# Mutational analysis of a minibinder against an McjB C-terminal domain-containing protein

The starting design was a 65-residue minibinder with two helices joined by a loop, both lying against the target, a microcin J25-processing protein McjB C-terminal domain-containing protein from an Oceanospirillaceae bacterium.

Target sequence: MQGMPPKTSAPNQAPENLTQILSDIVDAPVECDGFARLAHSRLTSAGIDHRVMRGVLVSCDNPNRGISPHFWLELDSGLVIDYRARMWLGPHQEVPHGVFTPDAFSHWRYEGEEVSIGETPEWVLEILMINPRDYLDDQDSAHARKS

Starting design: MTKKEIKQEIKEFLLKIKEEREEYRKKGSFLKGDPFFDELQQIINYFFNILYHIALKFAKKLENQ

A model of the two together, with the target as the first chain:
Amino acid sequence: MQGMPPKTSAPNQAPENLTQILSDIVDAPVECDGFARLAHSRLTSAGIDHRVMRGVLVSCDNPNRGISPHFWLELDSGLVIDYRARMWLGPHQEVPHGVFTPDAFSHWRYEGEEVSIGETPEWVLEILMINPRDYLDDQDSAHARKS
Amino acid sequence: MTKKEIKQEIKEFLLKIKEEREEYRKKGSFLKGDPFFDELQQIINYFFNILYHIALKFAKKLENQ
Repeated sequence: MQGMPPKTSAPNQAPENLTQILSDIVDAPVECDGFARLAHSRLTSAGIDHRVMRGVLVSCDNPNRGISPHFWLELDSGLVIDYRARMWLGPHQEVPHGVFTPDAFSHWRYEGEEVSIGETPEWVLEILMINPRDYLDDQDSAHARKS
Repeated sequence: MTKKEIKQEIKEFLLKIKEEREEYRKKGSFLKGDPFFDELQQIINYFFNILYHIALKFAKKLENQ
């Protein structure tokens, strides 16, 4: 009711806090690898320790269903961050999404390793946020105004 | 080429890659679940990831000048 977490919570790594930190990029027009770069920048700026992971996401129920290669993030707390699995696998509740513990999606298995993606220049991160359709639409509108 | 012109070329290259990945993913949706198509898509996604990596290496080199 009060909106404050219980005093036993770790507020800087709470799923609600992480969701807010990442709020401007959850709908960014990028696949999982672009999301990982954006999220790495946001979490680093917030001083939140994390790892960028690369590997596979596979269904325990259907070994032919999954994503490879896939990128996601992990925190030392055990939280997983993945806002891009449903982009590929469909908008189904059983598919992992958001900020969660692995047992929240027990029918899916993340297998991978930490990777160093390094620092991405700010002007490149800005490009990752650009919707290509809007950029092309602006070009088409500029040509139409000339006619 | 000037640094500004190189940045613009990298921007346009990255935006084109993003557009092509989205269109490829959307066009493949009607074939989703076919094992051969799913495997082909994974290979093509590796290819796009490599193209991103190459573009980012050039961007990083440009920032270091």

Binder helix 1 ran along the target's Trp123, Ile127, Pro132 and Tyr135 and formed salt bridges with its Glu31 and Asp33. Helix 2 crossed from the target's Trp88 and Ser68, past Asp33, to Pro121 and Trp123. All structures described here, and every gain, loss or lack of change in binding, were computed rather than measured.

Each mutant was made from the baseline, the best design up to that point, and compared with it. Mutations always refer to binder residues.

1. Q41V left computed binding about the same. In helix 2, Gln41 rested against the target's Trp88, and valine kept that contact, while binder Tyr52 gained one with target Gly34. A small nonpolar side chain apparently served as well as glutamine beside the indole ring at this stage. The starting design remained the baseline.

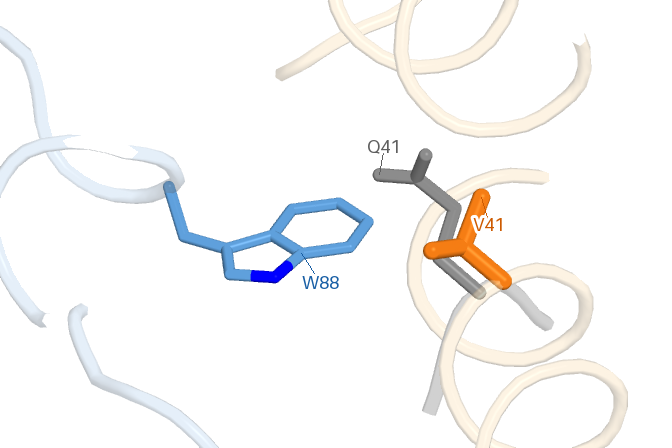
Q41V beside target Trp88, with the old side chain in gray, the new one in orange and target residues in blue. Throughout, dashed lines are the polar contacts of just the one model drawn; a bond that most other predictions lack is treated as absent in the text.

2. K18S made the modelled interaction much weaker. From helix 1, Lys18 had hydrogen-bonded to the target backbone at Pro29, Leu128 and Ile130 and lain against Pro132. The mutant could not be placed reliably on the target. Serine is probably too short to reach the backbone carbonyls that a lysine amino group can bridge.

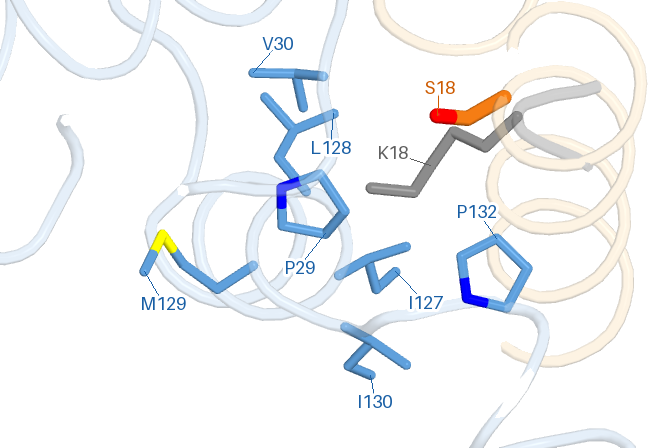
K18S, overlaid on the baseline pose, with target Pro29, Leu128, Ile130 and Pro132.

3. With L14F and R25K, both in helix 1, computed binding went down. Phe14 kept the leucine's contact with target Ile127 and also reached Val124. Lys25 preserved the arginine's salt bridge to target Glu31 and its contact with Met87, but no longer touched Trp88. Either that loss or the bulk of phenylalanine could have been responsible, and neither mutation was kept.

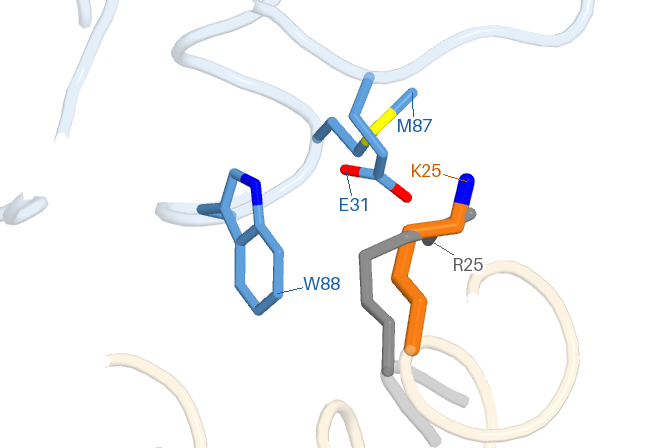
R25K with target Glu31, Met87 and Trp88.

4. D38L and E63D together strengthened the modelled interaction. Near the start of helix 2, position 38 only grazed target Asn64, whether as aspartate or leucine. At the far end, Asp63 kept the glutamate's hydrogen bond and packing with target Trp123 but lost contact with Pro121. These contacts did not explain the gain, which could not be assigned to either mutation. The double mutant became the baseline.

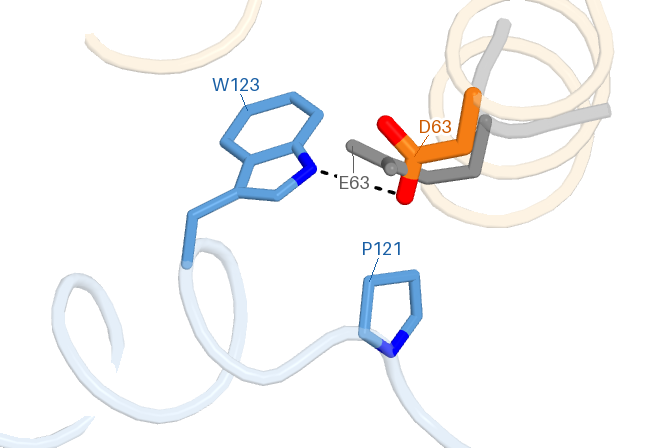
E63D with target Pro121 and Trp123.

5. Combining E19D with A59R lowered computed binding sharply. In the baseline, Glu19 of helix 1 touched target Pro132 and formed a salt bridge with Arg133, while Ala59 of helix 2 sat against Trp123. No dependable model of the mutant complex emerged. The shorter aspartate may have fallen short of its partner, or arginine may have crowded the tryptophan.

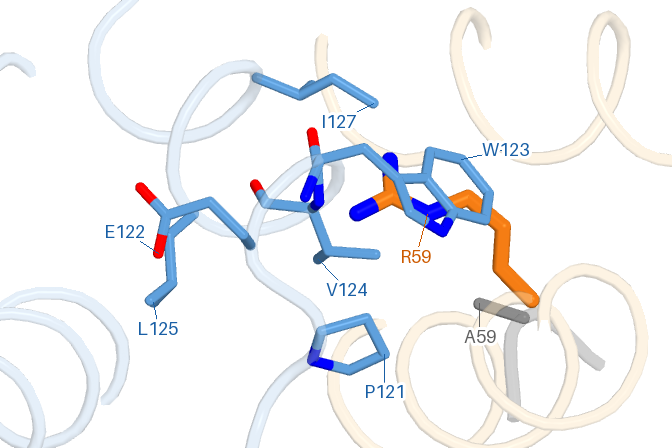
A59R, overlaid on the baseline pose, with target Pro121, Trp123, Val124 and their neighbours.

6. After K60R, the modelled interaction was far weaker. Lys60, late in helix 2, had hydrogen-bonded to the backbone of target Glu119 and rested on Pro121. The mutant adopted a different pose, in which Arg60 only brushed target Asp33 and Arg37. Because the charge was conserved, the original site seemed to depend on the shape and hydrogen-bonding geometry of lysine.

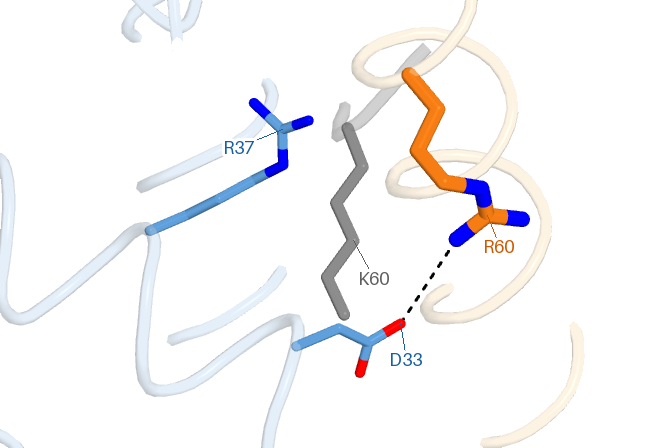
K60R near target Asp33 and Arg37, with the baseline binder overlaid on the mutant's pose.

7. L15A with K60I produced a large drop in computed binding. Leu15 in helix 1 had covered a hydrophobic patch formed by target Ile127, Ile130 and Tyr135, most of which alanine would leave bare. Isoleucine at position 60 could not supply the lysine's hydrogen bond to the target's Glu119 backbone. The binder's position became uncertain, and either loss might have been sufficient.

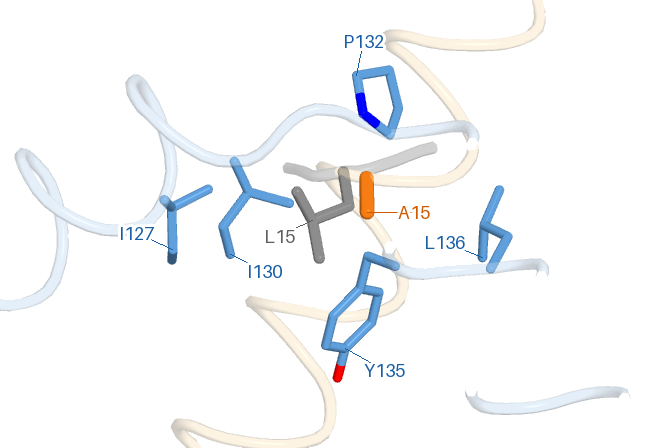
L15A with target Ile127, Ile130, Pro132, Tyr135 and Leu136.

8. Y52L raised computed binding. Tyrosine and leucine both lay against target Asp33 from the middle of helix 2, so no new contact accounted for the gain. One possibility was that leucine fitted this space more comfortably than the aromatic ring while still providing nonpolar bulk. The mutation joined D38L and E63D in the baseline.

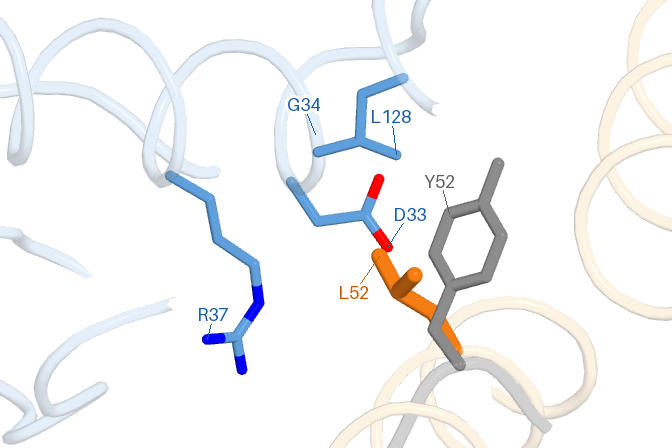
Y52L with target Asp33, Gly34, Arg37 and Leu128.

9. When K7P and Q41R were introduced, the modelled interaction weakened greatly. Lys7 had leaned on target Trp123 and Gln41 on Trp88, whereas the mutant had no well-defined binding position. Proline lacks a backbone amide hydrogen and could have disrupted helix 1, and arginine added length and positive charge beside Trp88. Their effects could not be separated.

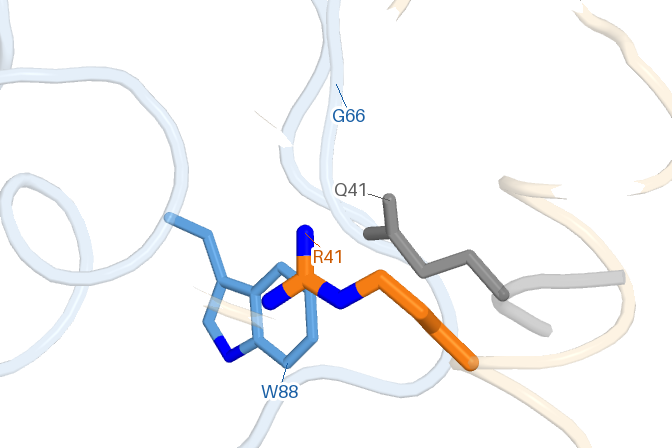
Q41R, overlaid on the baseline pose, with target Gly66 and Trp88.

10. E22Q and R25M, in helix 1, had little net effect on computed binding. Glu22 had been only marginally in contact with target Arg133, whereas Gln22 settled against Pro132. Met25 gave up the salt bridge with target Glu31 but stayed against Met87 and Trp88. Elsewhere, binder Lys32 gained packing with Trp88 and binder Leu15 lost it with Pro132. Alongside mutant 3, this hinted that covering Trp88 mattered more than the salt bridge, although both were double mutants. The baseline was unchanged.

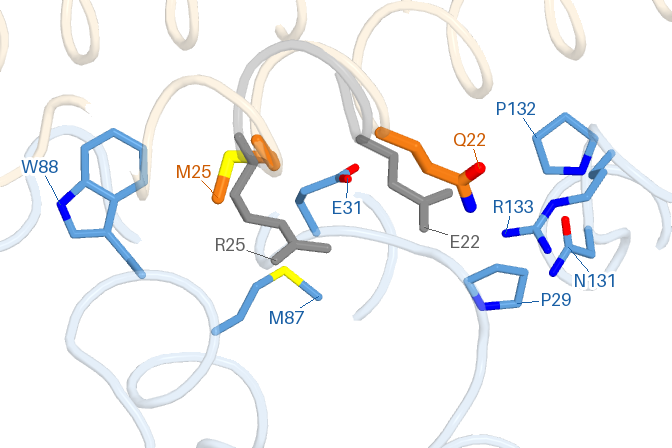
E22Q and R25M with target Glu31, Met87, Trp88, Pro132 and Arg133.

11. Under L38S, the modelled interaction held roughly steady. Leu38 lay against target Asn64 in the current baseline, and serine made only a glancing contact there. Leucine's bulk therefore seemed to add little, suggesting that the gain in mutant 4 had come from removing Asp38 or from E63D. Leu38 was retained.

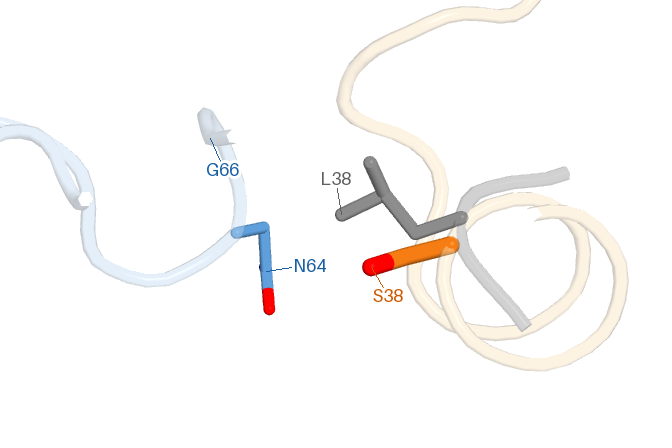
L38S with target Asn64 and Gly66.

12. K18W sent computed binding steeply down. The lysine had been hydrogen-bonded to the target backbone at Pro29, Leu128 and Ile130, and in contact with Leu128 and Pro132. With tryptophan, no trustworthy placement was found. Since both a small and a large replacement had fared badly, the site probably required a slender side chain with a charged hydrogen-bond donor at its tip.

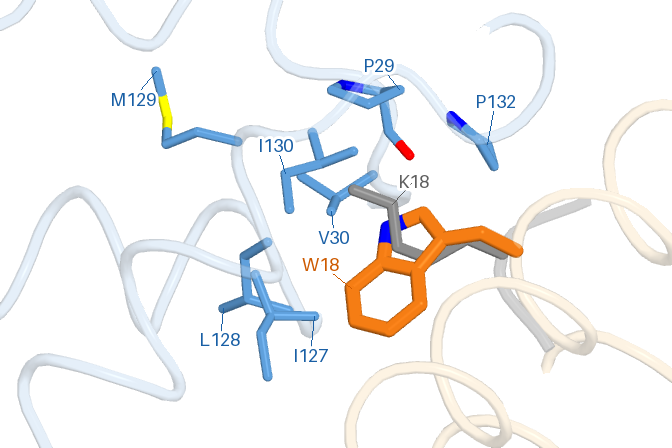
K18W with target Pro29, Leu128, Ile130, Pro132 and nearby residues.

13. L52S weakened the modelled interaction severely. Leu52 had sat against target Asp33, and the serine mutant lacked a clear binding mode. The benefit of Y52L was thus unlikely to reflect a simple preference for smaller residues. Serine probably left a gap that leucine filled, and it is also less favorable in a helix.

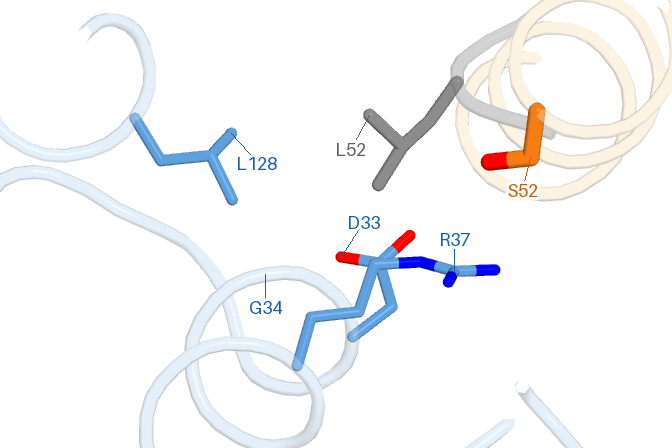
L52S, overlaid on the baseline pose, with target Asp33, Gly34, Arg37 and Leu128.

14. For R25N with A59R, computed binding fell a long way. Arg25 had paired with target Glu31 and covered Met87 and Trp88, roles for which the short, neutral asparagine is poorly suited. Arginine again replaced the alanine facing target Trp123, and the complex could not be modelled with confidence. Its presence in mutant 5 as well made A59R suspect, but it was never tested alone.

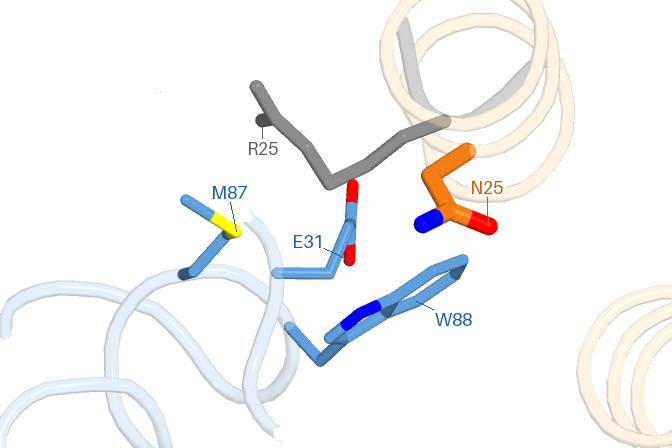
R25N, overlaid on the baseline pose, with target Glu31, Met87 and Trp88.

15. A59V gave a much weaker modelled interaction. Valine touched target Pro121 and Val124 as well as the alanine's partner, Trp123. However, binder Asp63 lost its packing against Trp123, and binder Tyr24 lost contact with the distant Trp88. The branched side chain may have acted as a wedge that shifted the binder, a reading consistent with both A59R mutants. Added contacts at one position did not ensure a better overall fit.

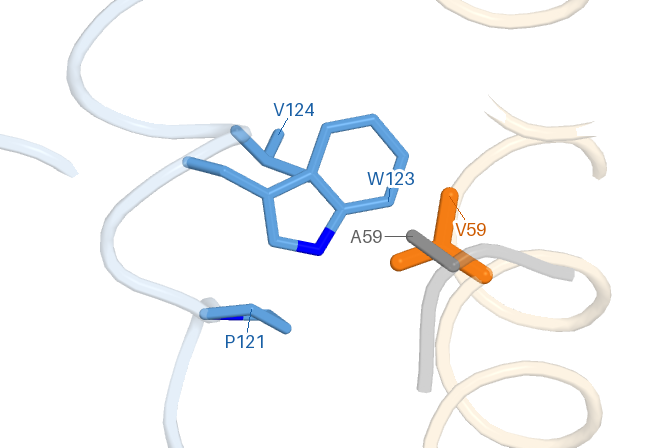
A59V with target Pro121, Trp123 and Val124.

16. With Q42H and N49Q, both in helix 2, computed binding went up. Gln42 had simply rested on target Ser68, whereas His42 hydrogen-bonded to it, including backbone to backbone, and also touched Pro69. Asn49 had hydrogen-bonded to target Asp33 and contacted Phe71. The longer Gln49 instead bonded to the Pro69 backbone and lay against Asp33, Pro69 and Phe71. Closer engagement of this target loop probably explained the gain, although neither mutation was isolated. Both were carried into the baseline.

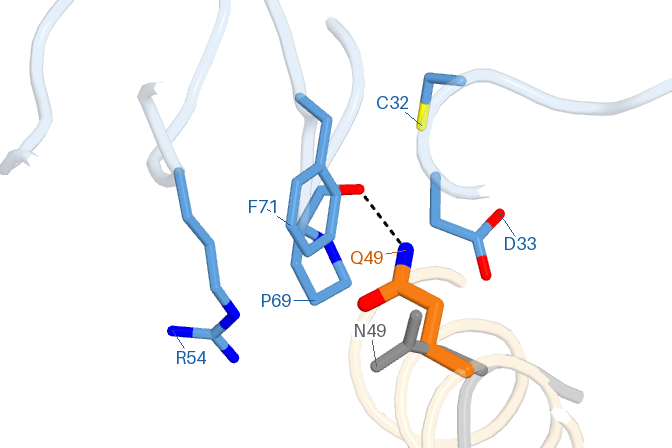
N49Q with target Cys32, Asp33, Arg54, Pro69 and Phe71.

17. K16R paired with K60R reduced computed binding drastically. Lys16 in helix 1 had no persistent target contact, while Lys60 still held the target's Glu119 backbone and Pro121. The mutant did not settle into a credible pose. K60R was the likelier cause, having been highly unfavorable by itself in mutant 6.

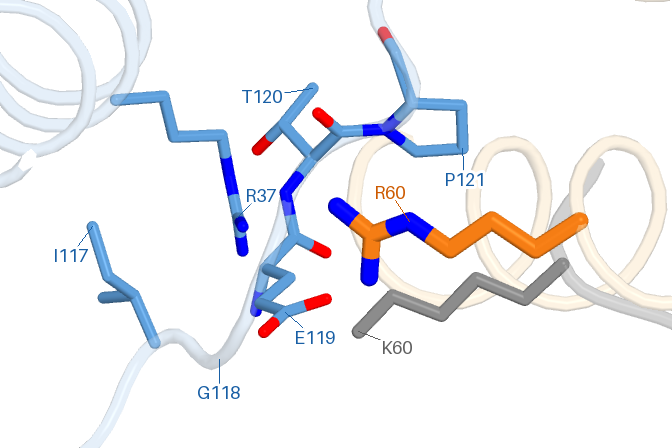
K60R, overlaid on the baseline pose, with target Arg37 and the loop from Ile117 to Pro121.

18. Q41K left the modelled interaction far weaker. In this baseline, Gln41 hydrogen-bonded to the target backbone at Gly66 and Ser68 in addition to touching Trp88. The lysine mutant's placement was unreliable. Lysine probably could not reproduce the amide's bonds, and a long, positive side chain may have been hard to accommodate, as with Q41R. Valine had been tolerated in the starting design, before those bonds appeared.

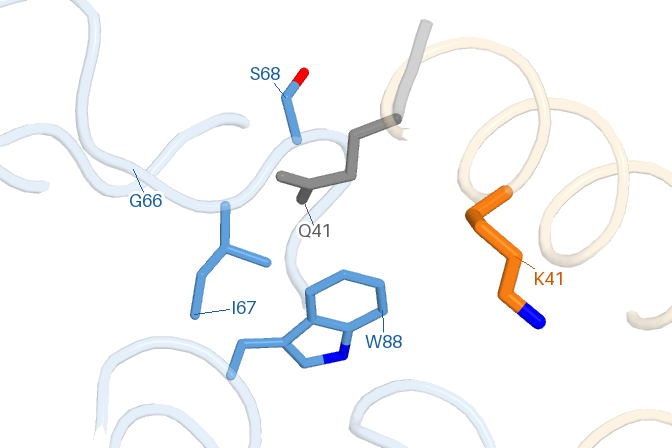
Q41K, overlaid on the baseline pose, with target Gly66, Ile67, Ser68 and Trp88.

The best design overall was mutant 16, carrying D38L, Q42H, N49Q, Y52L and E63D, all in helix 2. Its computed binding was far stronger than that of the starting design, and its interface was predicted with confidence.

Final design: MTKKEIKQEIKEFLLKIKEEREEYRKKGSFLKGDPFFLELQHIINYFFQILLHIALKFAKKLDNQ

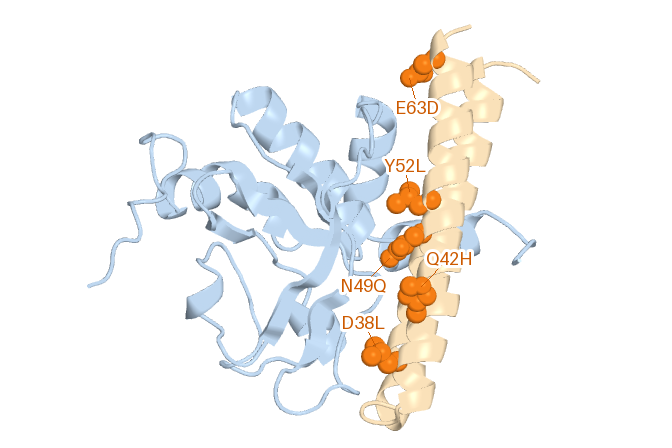
The final complex, with the target in pale blue, the binder in pale orange and side chains that differ from the starting design as orange spheres.

For this target, the predictions favored lysine at binder positions 18 and 60, each reaching the target backbone, and even arginine was a poor substitute at 60. They favored a medium-sized nonpolar residue at 52 beside target Asp33, and alanine at 59 against Trp123. Along the target's Gly66 to Pro69 loop, they favored the hydrogen-bonding combination of Gln41, His42 and Gln49. Evidence from double mutants was less direct, but supported leucines at 14 and 15 over the target's Ile127 patch and a long side chain at 25 able to cover Met87 and Trp88. Asp63 suited the contact with Trp123, while position 38 accepted either leucine or serine. The changes to avoid were replacing either anchoring lysine, shrinking position 52 to serine, enlarging position 59, placing a positive charge at 41 and, probably, introducing proline into helix 1.